A phenylalanine on one of the target's helices lies amid the site studied here, in a patch of aromatic and aliphatic side chains that also takes in several histidines. The target is a RelE/ParE family toxin of a type II toxin-antitoxin system from Pasteurellaceae, and the binder is an 88-residue minibinder.

Target sequence: MVVKLFWEAQAQQDREQIFHYFFEHAGLALADQVDAKFEEMAQLLQQNPQLGKKVREVSSRYRKLIVPHFPFILIYVLEKESLIILRVLHSARKLASNY

Starting binder sequence: MKEKKAEEYKKKLFSLAEKLRKKFPDYAEDFFQAREAIRNKDSEELVFLSVVIEFVLGDSDDEDMKEFKKISKKFIKVIGEIKKDAQR

The two are predicted to dock like this:
Amino acid sequence: MVVKLFWEAQAQQDREQIFHYFFEHAGLALADQVDAKFEEMAQLLQQNPQLGKKVREVSSRYRKLIVPHFPFILIYVLEKESLIILRVLHSARKLASNY
Amino acid sequence: MKEKKAEEYKKKLFSLAEKLRKKFPDYAEDFFQAREAIRNKDSEELVFLSVVIEFVLGDSDDEDMKEFKKISKKFIKVIGEIKKDAQR
């Protein structure tokens, strides 16, 4: 079963914001490495869509991927044959609907 | 001389990281990983973690956080200088 991967507009903006912040504060090489990690995380989910934990405070269908020793998480949903990444957030940053 | 400064900064950063782990328990893992990067003189990882910590706590008026940020920049700089000298 091949799961199609999509990044919602807000998740793309999250990636852009993080990239820009790292680029400004640490330079292109580190910004590229961090953004490449997000792609790696997305590919991991594409291979193992159920890997993330459910986020009950938001919705029973939302999941979050946590990777050891990496401080950013992906918020995503599974819809039929699609994996849709909704947000890229720091693991401790709380949105009222996300935890 | 540079190695002595690096050791002084390391000691200050260890003390600050411990205080900050307790003050900001939601970010304890970030400070723990920063402490490990400091121990290993892993300047790339410390730069990464410093930027992460600044991203989430940069607006904090906590004095220990301000000092941690200042000393981290100095430590990263001196470690970079030591590595540069060793390449000659």

All structures and binding outcomes here come from computation, and none is measured. Each variant is built on the working design, the best binder up to that point, and compared with it.

## Variant 1: position 48

Does p.Phe48Trp impair binding to the target? Yes, predicted binding is severely impaired. The binder's Phe48, on helix 3, nestles against target Phe22, Leu30, Val34, Phe70 and Pro71. Tryptophan's larger ring system may fit this hydrophobic pocket poorly, although the variant yields no reliable complex to inspect.

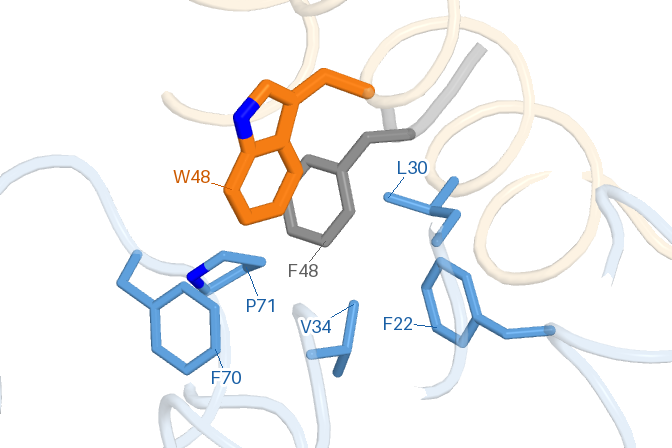
The p.Phe48Trp variant overlaid on the earlier pose, with the old side chain gray, the new one orange, and target Phe22, Leu30, Val34, Phe70 and Pro71 blue. These views use one predicted model apiece and draw its polar contacts as dashes; the description keeps to bonds found in a majority of the models.

## Variant 2: positions 26, 52 and 55

How does a variant with p.Asp26Leu, p.Val52Ser and p.Phe55Leu compare with the working design? Its predicted affinity falls far short. Binder Asp26, in a loop, only grazes target Ala92. On helix 3, Val52 meets target Phe22, Pro71 and Phe72, while Phe55 meets target Ile18, Tyr21 and Phe72. Shrinking both probably costs hydrophobic packing, but the variant's placement is uncertain and no edit is isolated.

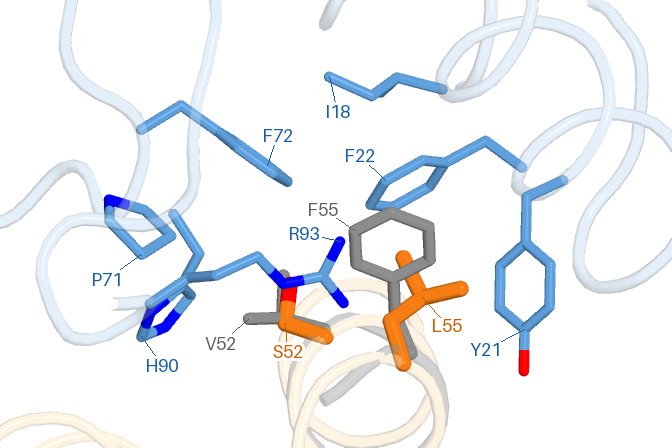
Edits p.Phe55Leu and p.Val52Ser overlaid on the earlier pose, with target Ile18, Tyr21, Phe22, Pro71 and Phe72.

## Variant 3: positions 27, 51 and 55

Is a variant with p.Tyr27Trp, p.Val51Phe and p.Phe55Ala going to bind worse? Yes, far worse in the prediction, with no dependable bound arrangement. The binder's loop residue Tyr27 rests on target His90 and Ala92, and its Val51, on helix 3, rests on target Tyr21, Phe22 and His25. Crowding at either spot, or losing the Phe55 ring, could be responsible.

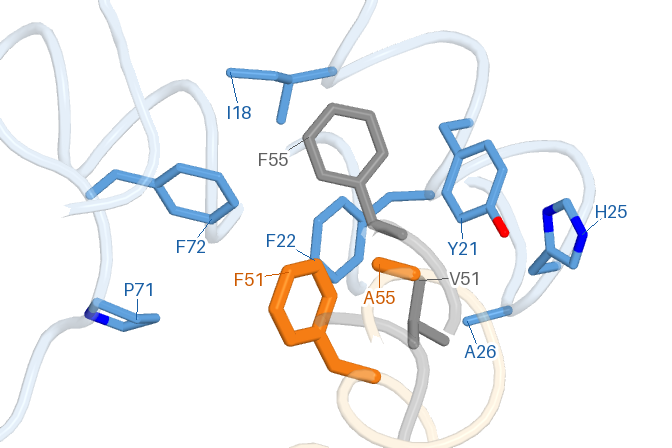
Edits p.Val51Phe and p.Phe55Ala overlaid on the earlier pose, with target Ile18, Tyr21, Phe22, His25 and Phe72.

## Variant 4: position 49

Would one anticipate weaker binding with p.Leu49Trp? No, much stronger binding is predicted. Leu49, on binder helix 3, has no lasting contact with the target, whereas tryptophan lies against the target loop at His69, Phe70 and Pro71. Its broad ring seems to cover surface that leucine cannot reach, outweighing a lost contact between binder Val52 and target Phe72. Trp49 joins the working design.

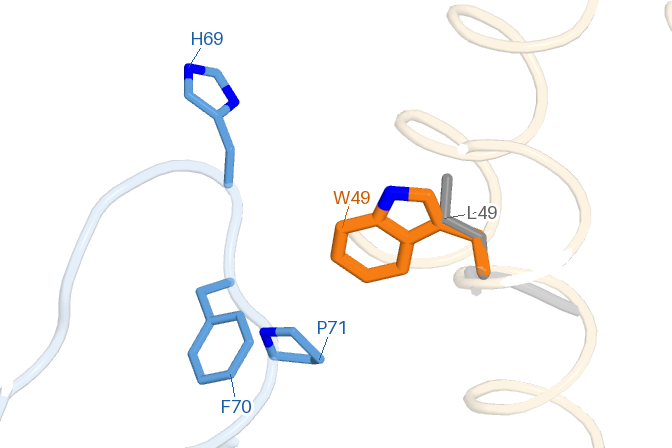
The p.Leu49Trp edit beside target His69, Phe70 and Pro71.

## Variant 5: positions 51 and 56

Do p.Val51Tyr and p.Val56His enhance binding? No, they sharply reduce predicted binding. Both valines sit on binder helix 3, Val51 against target Tyr21, Phe22 and His25, and Val56 against target His90. Bulkier, more polar rings may not fit these spaces, but the modelled complex is too uncertain to tell.

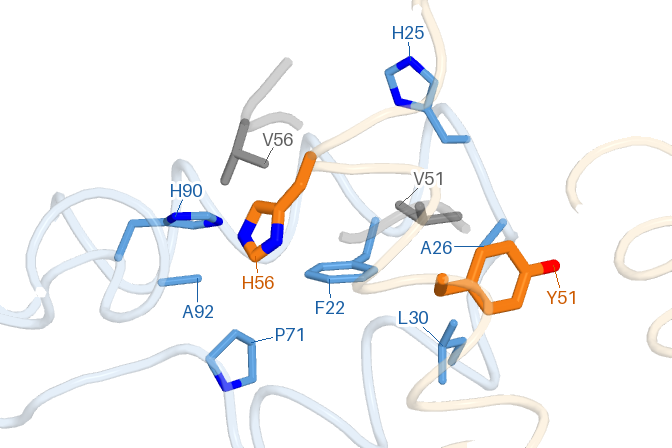
Edits p.Val51Tyr and p.Val56His, with target Phe22, His25, Pro71 and His90.

## Variant 6: positions 30, 54 and 55

Do p.Asp30Met, p.Glu54Gln and p.Phe55Ile impair binding? Yes, computed binding is greatly impaired, and no trustworthy complex emerges. In the working design, Asp30 on helix 2 hydrogen-bonds to target His90, Glu54 on helix 3 brushes target Tyr21 and His25, and Phe55 leans on target Tyr21 and Phe72. Methionine is a poor hydrogen-bond partner and isoleucine has no ring, so either loss may contribute.

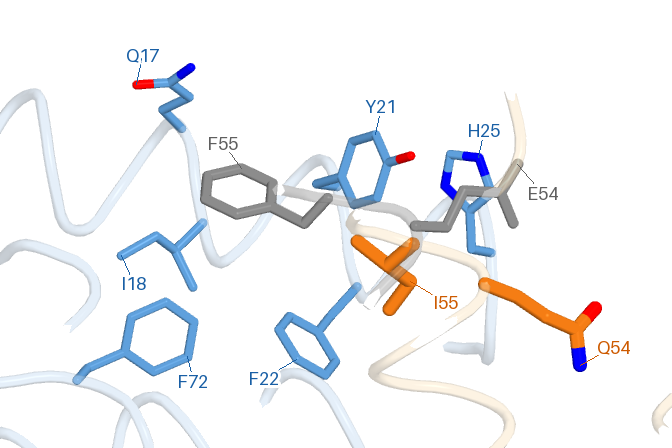
Edits p.Phe55Ile and p.Glu54Gln overlaid on the earlier pose, with target Tyr21, His25 and Phe72.

## Variant 7: positions 33 and 48

How does pairing p.Gln33Leu with p.Phe48Trp compare with the working design? The pair falls far short in predicted affinity. Gln33, on binder helix 2, touches and hydrogen-bonds to target His69, and leucine does neither. Binder Trp48 reaches the same pocket residues as phenylalanine. The missing polar contact and the larger ring may both matter.

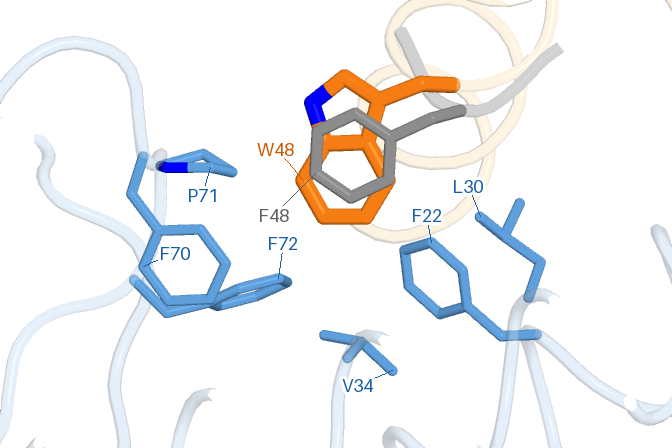
The p.Phe48Trp edit among target Phe22, Leu30, Val34, Phe70 and Pro71.

## Variant 8: position 52

Is the p.Val52Met variant going to bind worse? Yes, it is predicted to bind worse. Binder Val52 sits against target Phe22 and Pro71; methionine keeps both and adds target Phe72 and His90. These contacts do not explain the decline, though a long, flexible chain may be costlier to hold in place than compact valine.

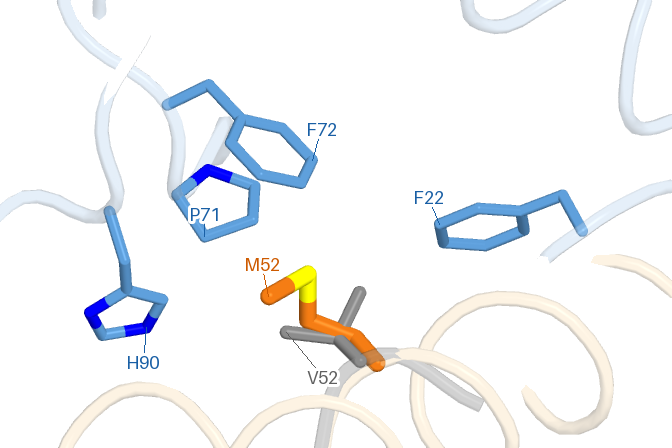
The p.Val52Met edit beside target Phe22, Pro71, Phe72 and His90.

## Variant 9: positions 51 and 52

Would one anticipate weaker binding from p.Val51Glu with p.Val52Met? Yes, much weaker binding is predicted, and the binder cannot be placed reliably. Met52 is already unfavorable alone. Glutamate at binder position 51 may add a penalty by burying a charge where valine meets the rings of target Tyr21, Phe22 and His25.

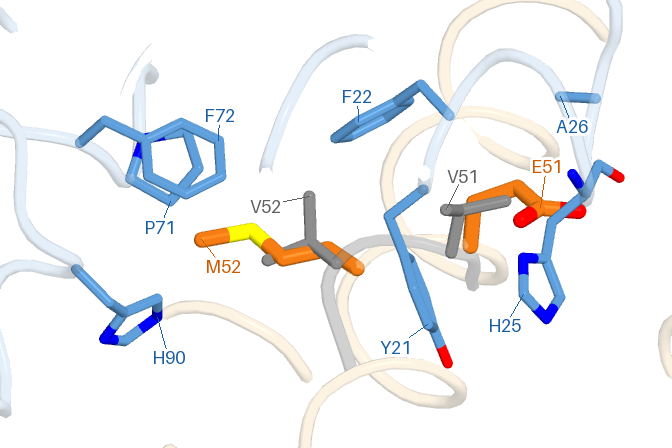
Edits p.Val52Met and p.Val51Glu overlaid on the earlier pose, with target Tyr21, Phe22, His25 and Pro71.

## Variant 10: positions 48 and 51

Do p.Phe48Val and p.Val51Glu enhance binding? No, modelled binding drops steeply, leaving the new contacts unknown. Valine probably underfills the pocket that binder Phe48 occupies around target Phe22, Leu30 and Val34, while glutamate again puts charge in place of the nonpolar Val51. Their effects cannot be separated.

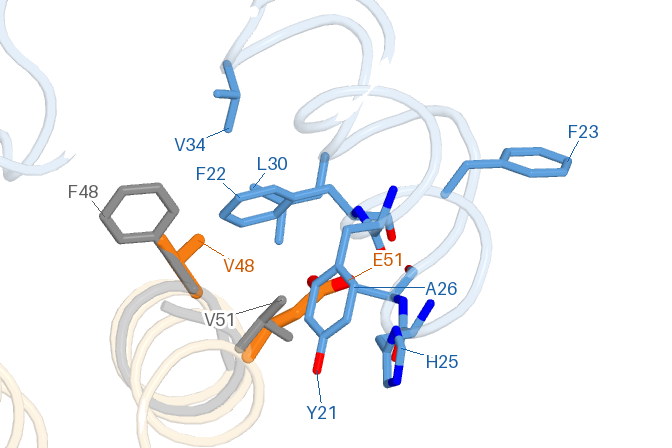
Edits p.Phe48Val and p.Val51Glu overlaid on the earlier pose, with target Tyr21, Phe22, His25, Leu30 and Val34.

## Variant 11: position 48

Does p.Phe48Trp alone impair binding now that the binder carries Trp49? Yes, predicted binding is impaired. Both the old and new rings contact target Phe22, Leu30, Val34, Phe70 and Pro71, so a change of partners is not the explanation. Taken with variant 1, this suggests that the pocket's shape suits phenylalanine better.

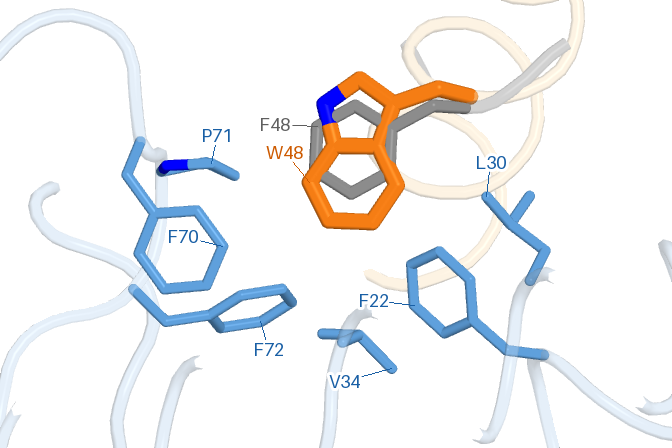
The p.Phe48Trp edit with target Phe22, Leu30, Val34, Phe70, Pro71 and Phe72.

## Variant 12: positions 51 and 54

How does p.Val51Ser with p.Glu54Met compare with the working design? It comes out ahead in predicted affinity. Binder Ser51 retains target Phe22 but gives up Tyr21 and His25. Binder Met54 settles against those two rings, which glutamate only skims, and forms a backbone hydrogen bond to target Tyr21. The nonpolar methionine plausibly more than offsets the smaller serine, though neither is tested alone. Both edits carry forward.

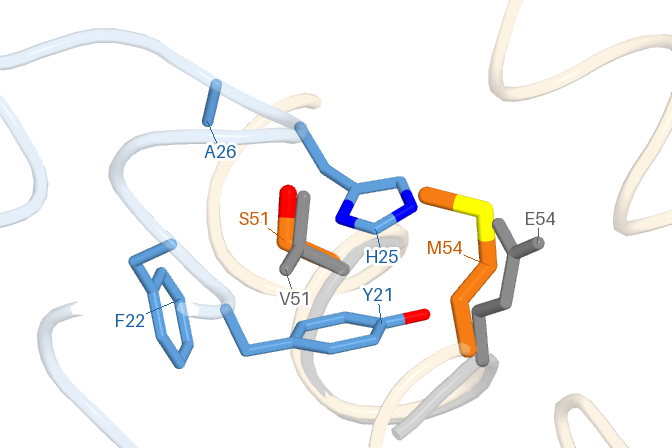
Edits p.Val51Ser and p.Glu54Met beside target Tyr21, Phe22, His25 and Ala26.

## Variant 13: positions 30, 47 and 54

Is a variant with p.Asp30Val, p.Val47Tyr and p.Met54Ile going to bind worse? Yes, it is computed to bind far worse, with no credible docking. The Val30 side chain cannot hydrogen-bond to target His90, and branched Ile54 may lack methionine's reach over target Tyr21 and His25. Tyrosine also adds bulk on binder helix 3, where Val47 just reaches target Ala26 and Leu30. Any of these could contribute.

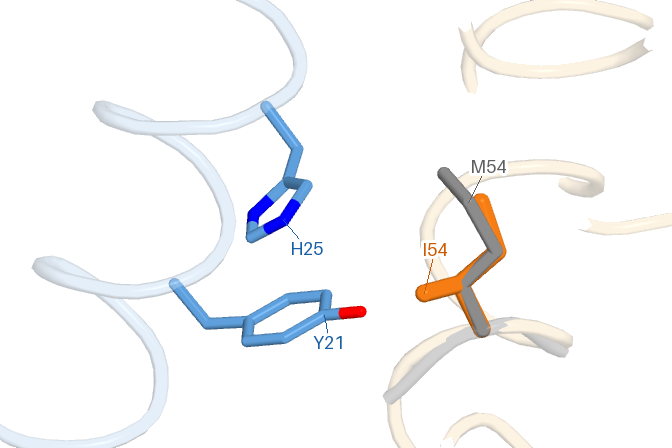
The p.Met54Ile edit overlaid on the earlier pose, with target Tyr21 and His25.

## Variant 14: positions 35, 51 and 55

Would one anticipate weaker binding from p.Arg35Leu, p.Ser51Lys and p.Phe55Arg? Yes, far weaker binding is expected, and the bound geometry is unresolved. Binder Arg35, on helix 2, has no steady target partner. Binder Ser51 touches target Phe22, and Phe55 now lies against target Gln17, Ile18, Tyr21 and Phe72. Long, positively charged side chains probably suit this largely nonpolar surface poorly.

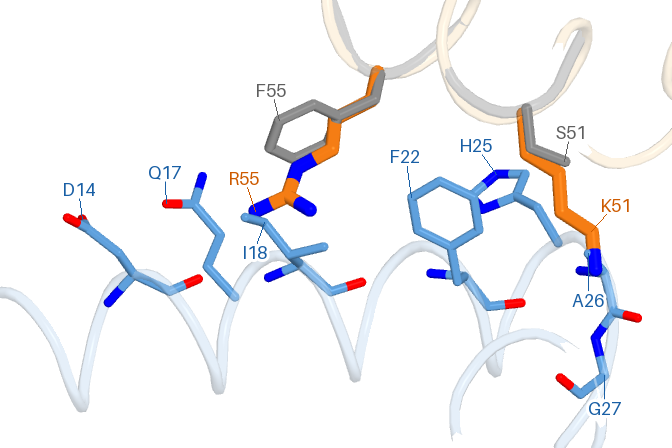
Edits p.Phe55Arg and p.Ser51Lys overlaid on the earlier pose, with target Gln17, Ile18, Phe22 and His25.

## Variant 15: positions 51, 80 and 84

Do p.Ser51Val, p.Gly80Ala and p.Lys84Arg enhance binding? Yes, they enhance predicted binding. Binder Val51 regains target Tyr21 and His25 alongside Phe22. Positions 80 and 84, on binder helix 4, make no consistent target contact before or after, but Ile76 on that helix now meets target Ala26. Restored packing may help, and alanine may steady the helix better than glycine, but no edit can be credited alone. All three enter the working design.

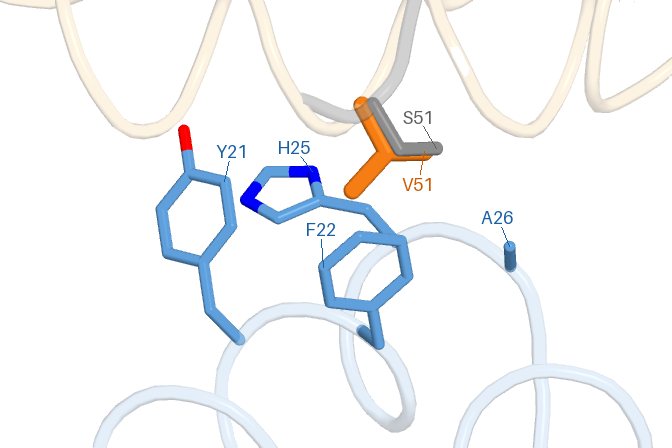
The p.Ser51Val edit beside target Tyr21, Phe22, His25 and Ala26.

## Variant 16: position 52

Does p.Val52Thr impair binding? No, predicted binding is left about the same. Binder Val52 now rests only on target Pro71, and threonine does likewise, probably because it shares valine's size and branched shape. The working design keeps valine.

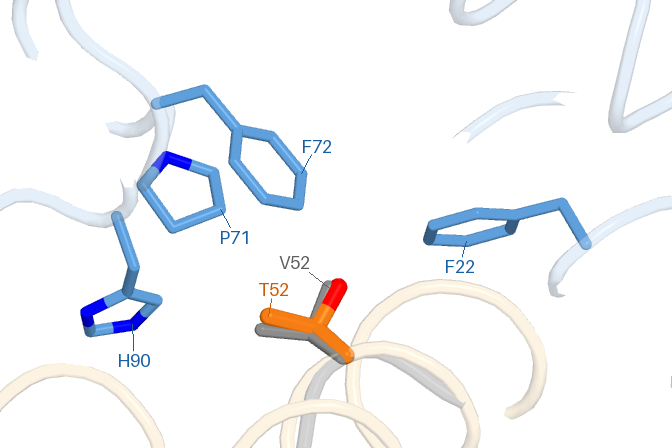
The p.Val52Thr edit with target Phe22, Pro71, Phe72 and His90.

## What this target wants

The best design overall is variant 15, predicted to bind far better than the start. It differs from the start by p.Leu49Trp, p.Glu54Met, p.Gly80Ala and p.Lys84Arg, and its interface is modelled with confidence.

Final binder sequence: MKEKKAEEYKKKLFSLAEKLRKKFPDYAEDFFQAREAIRNKDSEELVFWSVVIMFVLGDSDDEDMKEFKKISKKFIKVIAEIKRDAQR

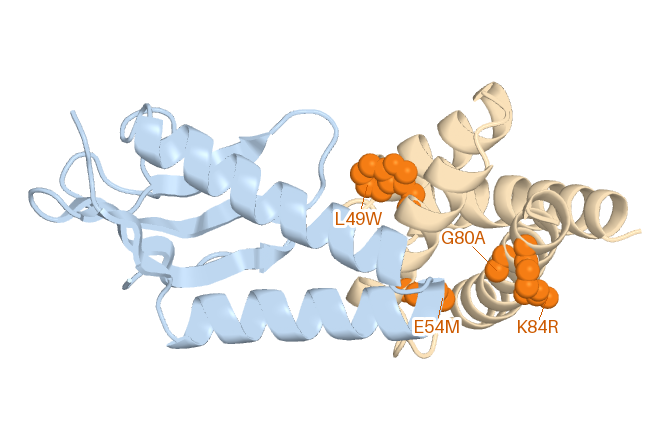
The whole final complex, with the target pale blue, the binder pale orange and side chains that differ from the start as orange spheres.

The predictions favor a hydrophobic face on binder helix 3, with each side chain sized to its place. Phe48 fills the pocket around target Phe22, Trp49 covers target His69 and Pro71, and Phe55 lies against target Ile18, Tyr21 and Phe72. Compact Val51 and flexible Met54 share target Tyr21 and His25, while position 52 suits a small branched residue, valine or threonine. Around this core, binder Tyr27, Val56 and the hydrogen-bonding Asp30 engage target His90, and binder Ile76 meets target Ala26.

Single edits give the firmest guidance: the predictions favor tryptophan at binder position 49, and disfavor tryptophan at 48 and methionine at 52. Less directly, the combined edits argue against charged or bulky residues at 51, removing the aromatic ring at 55, and giving up the hydrogen bond at 30.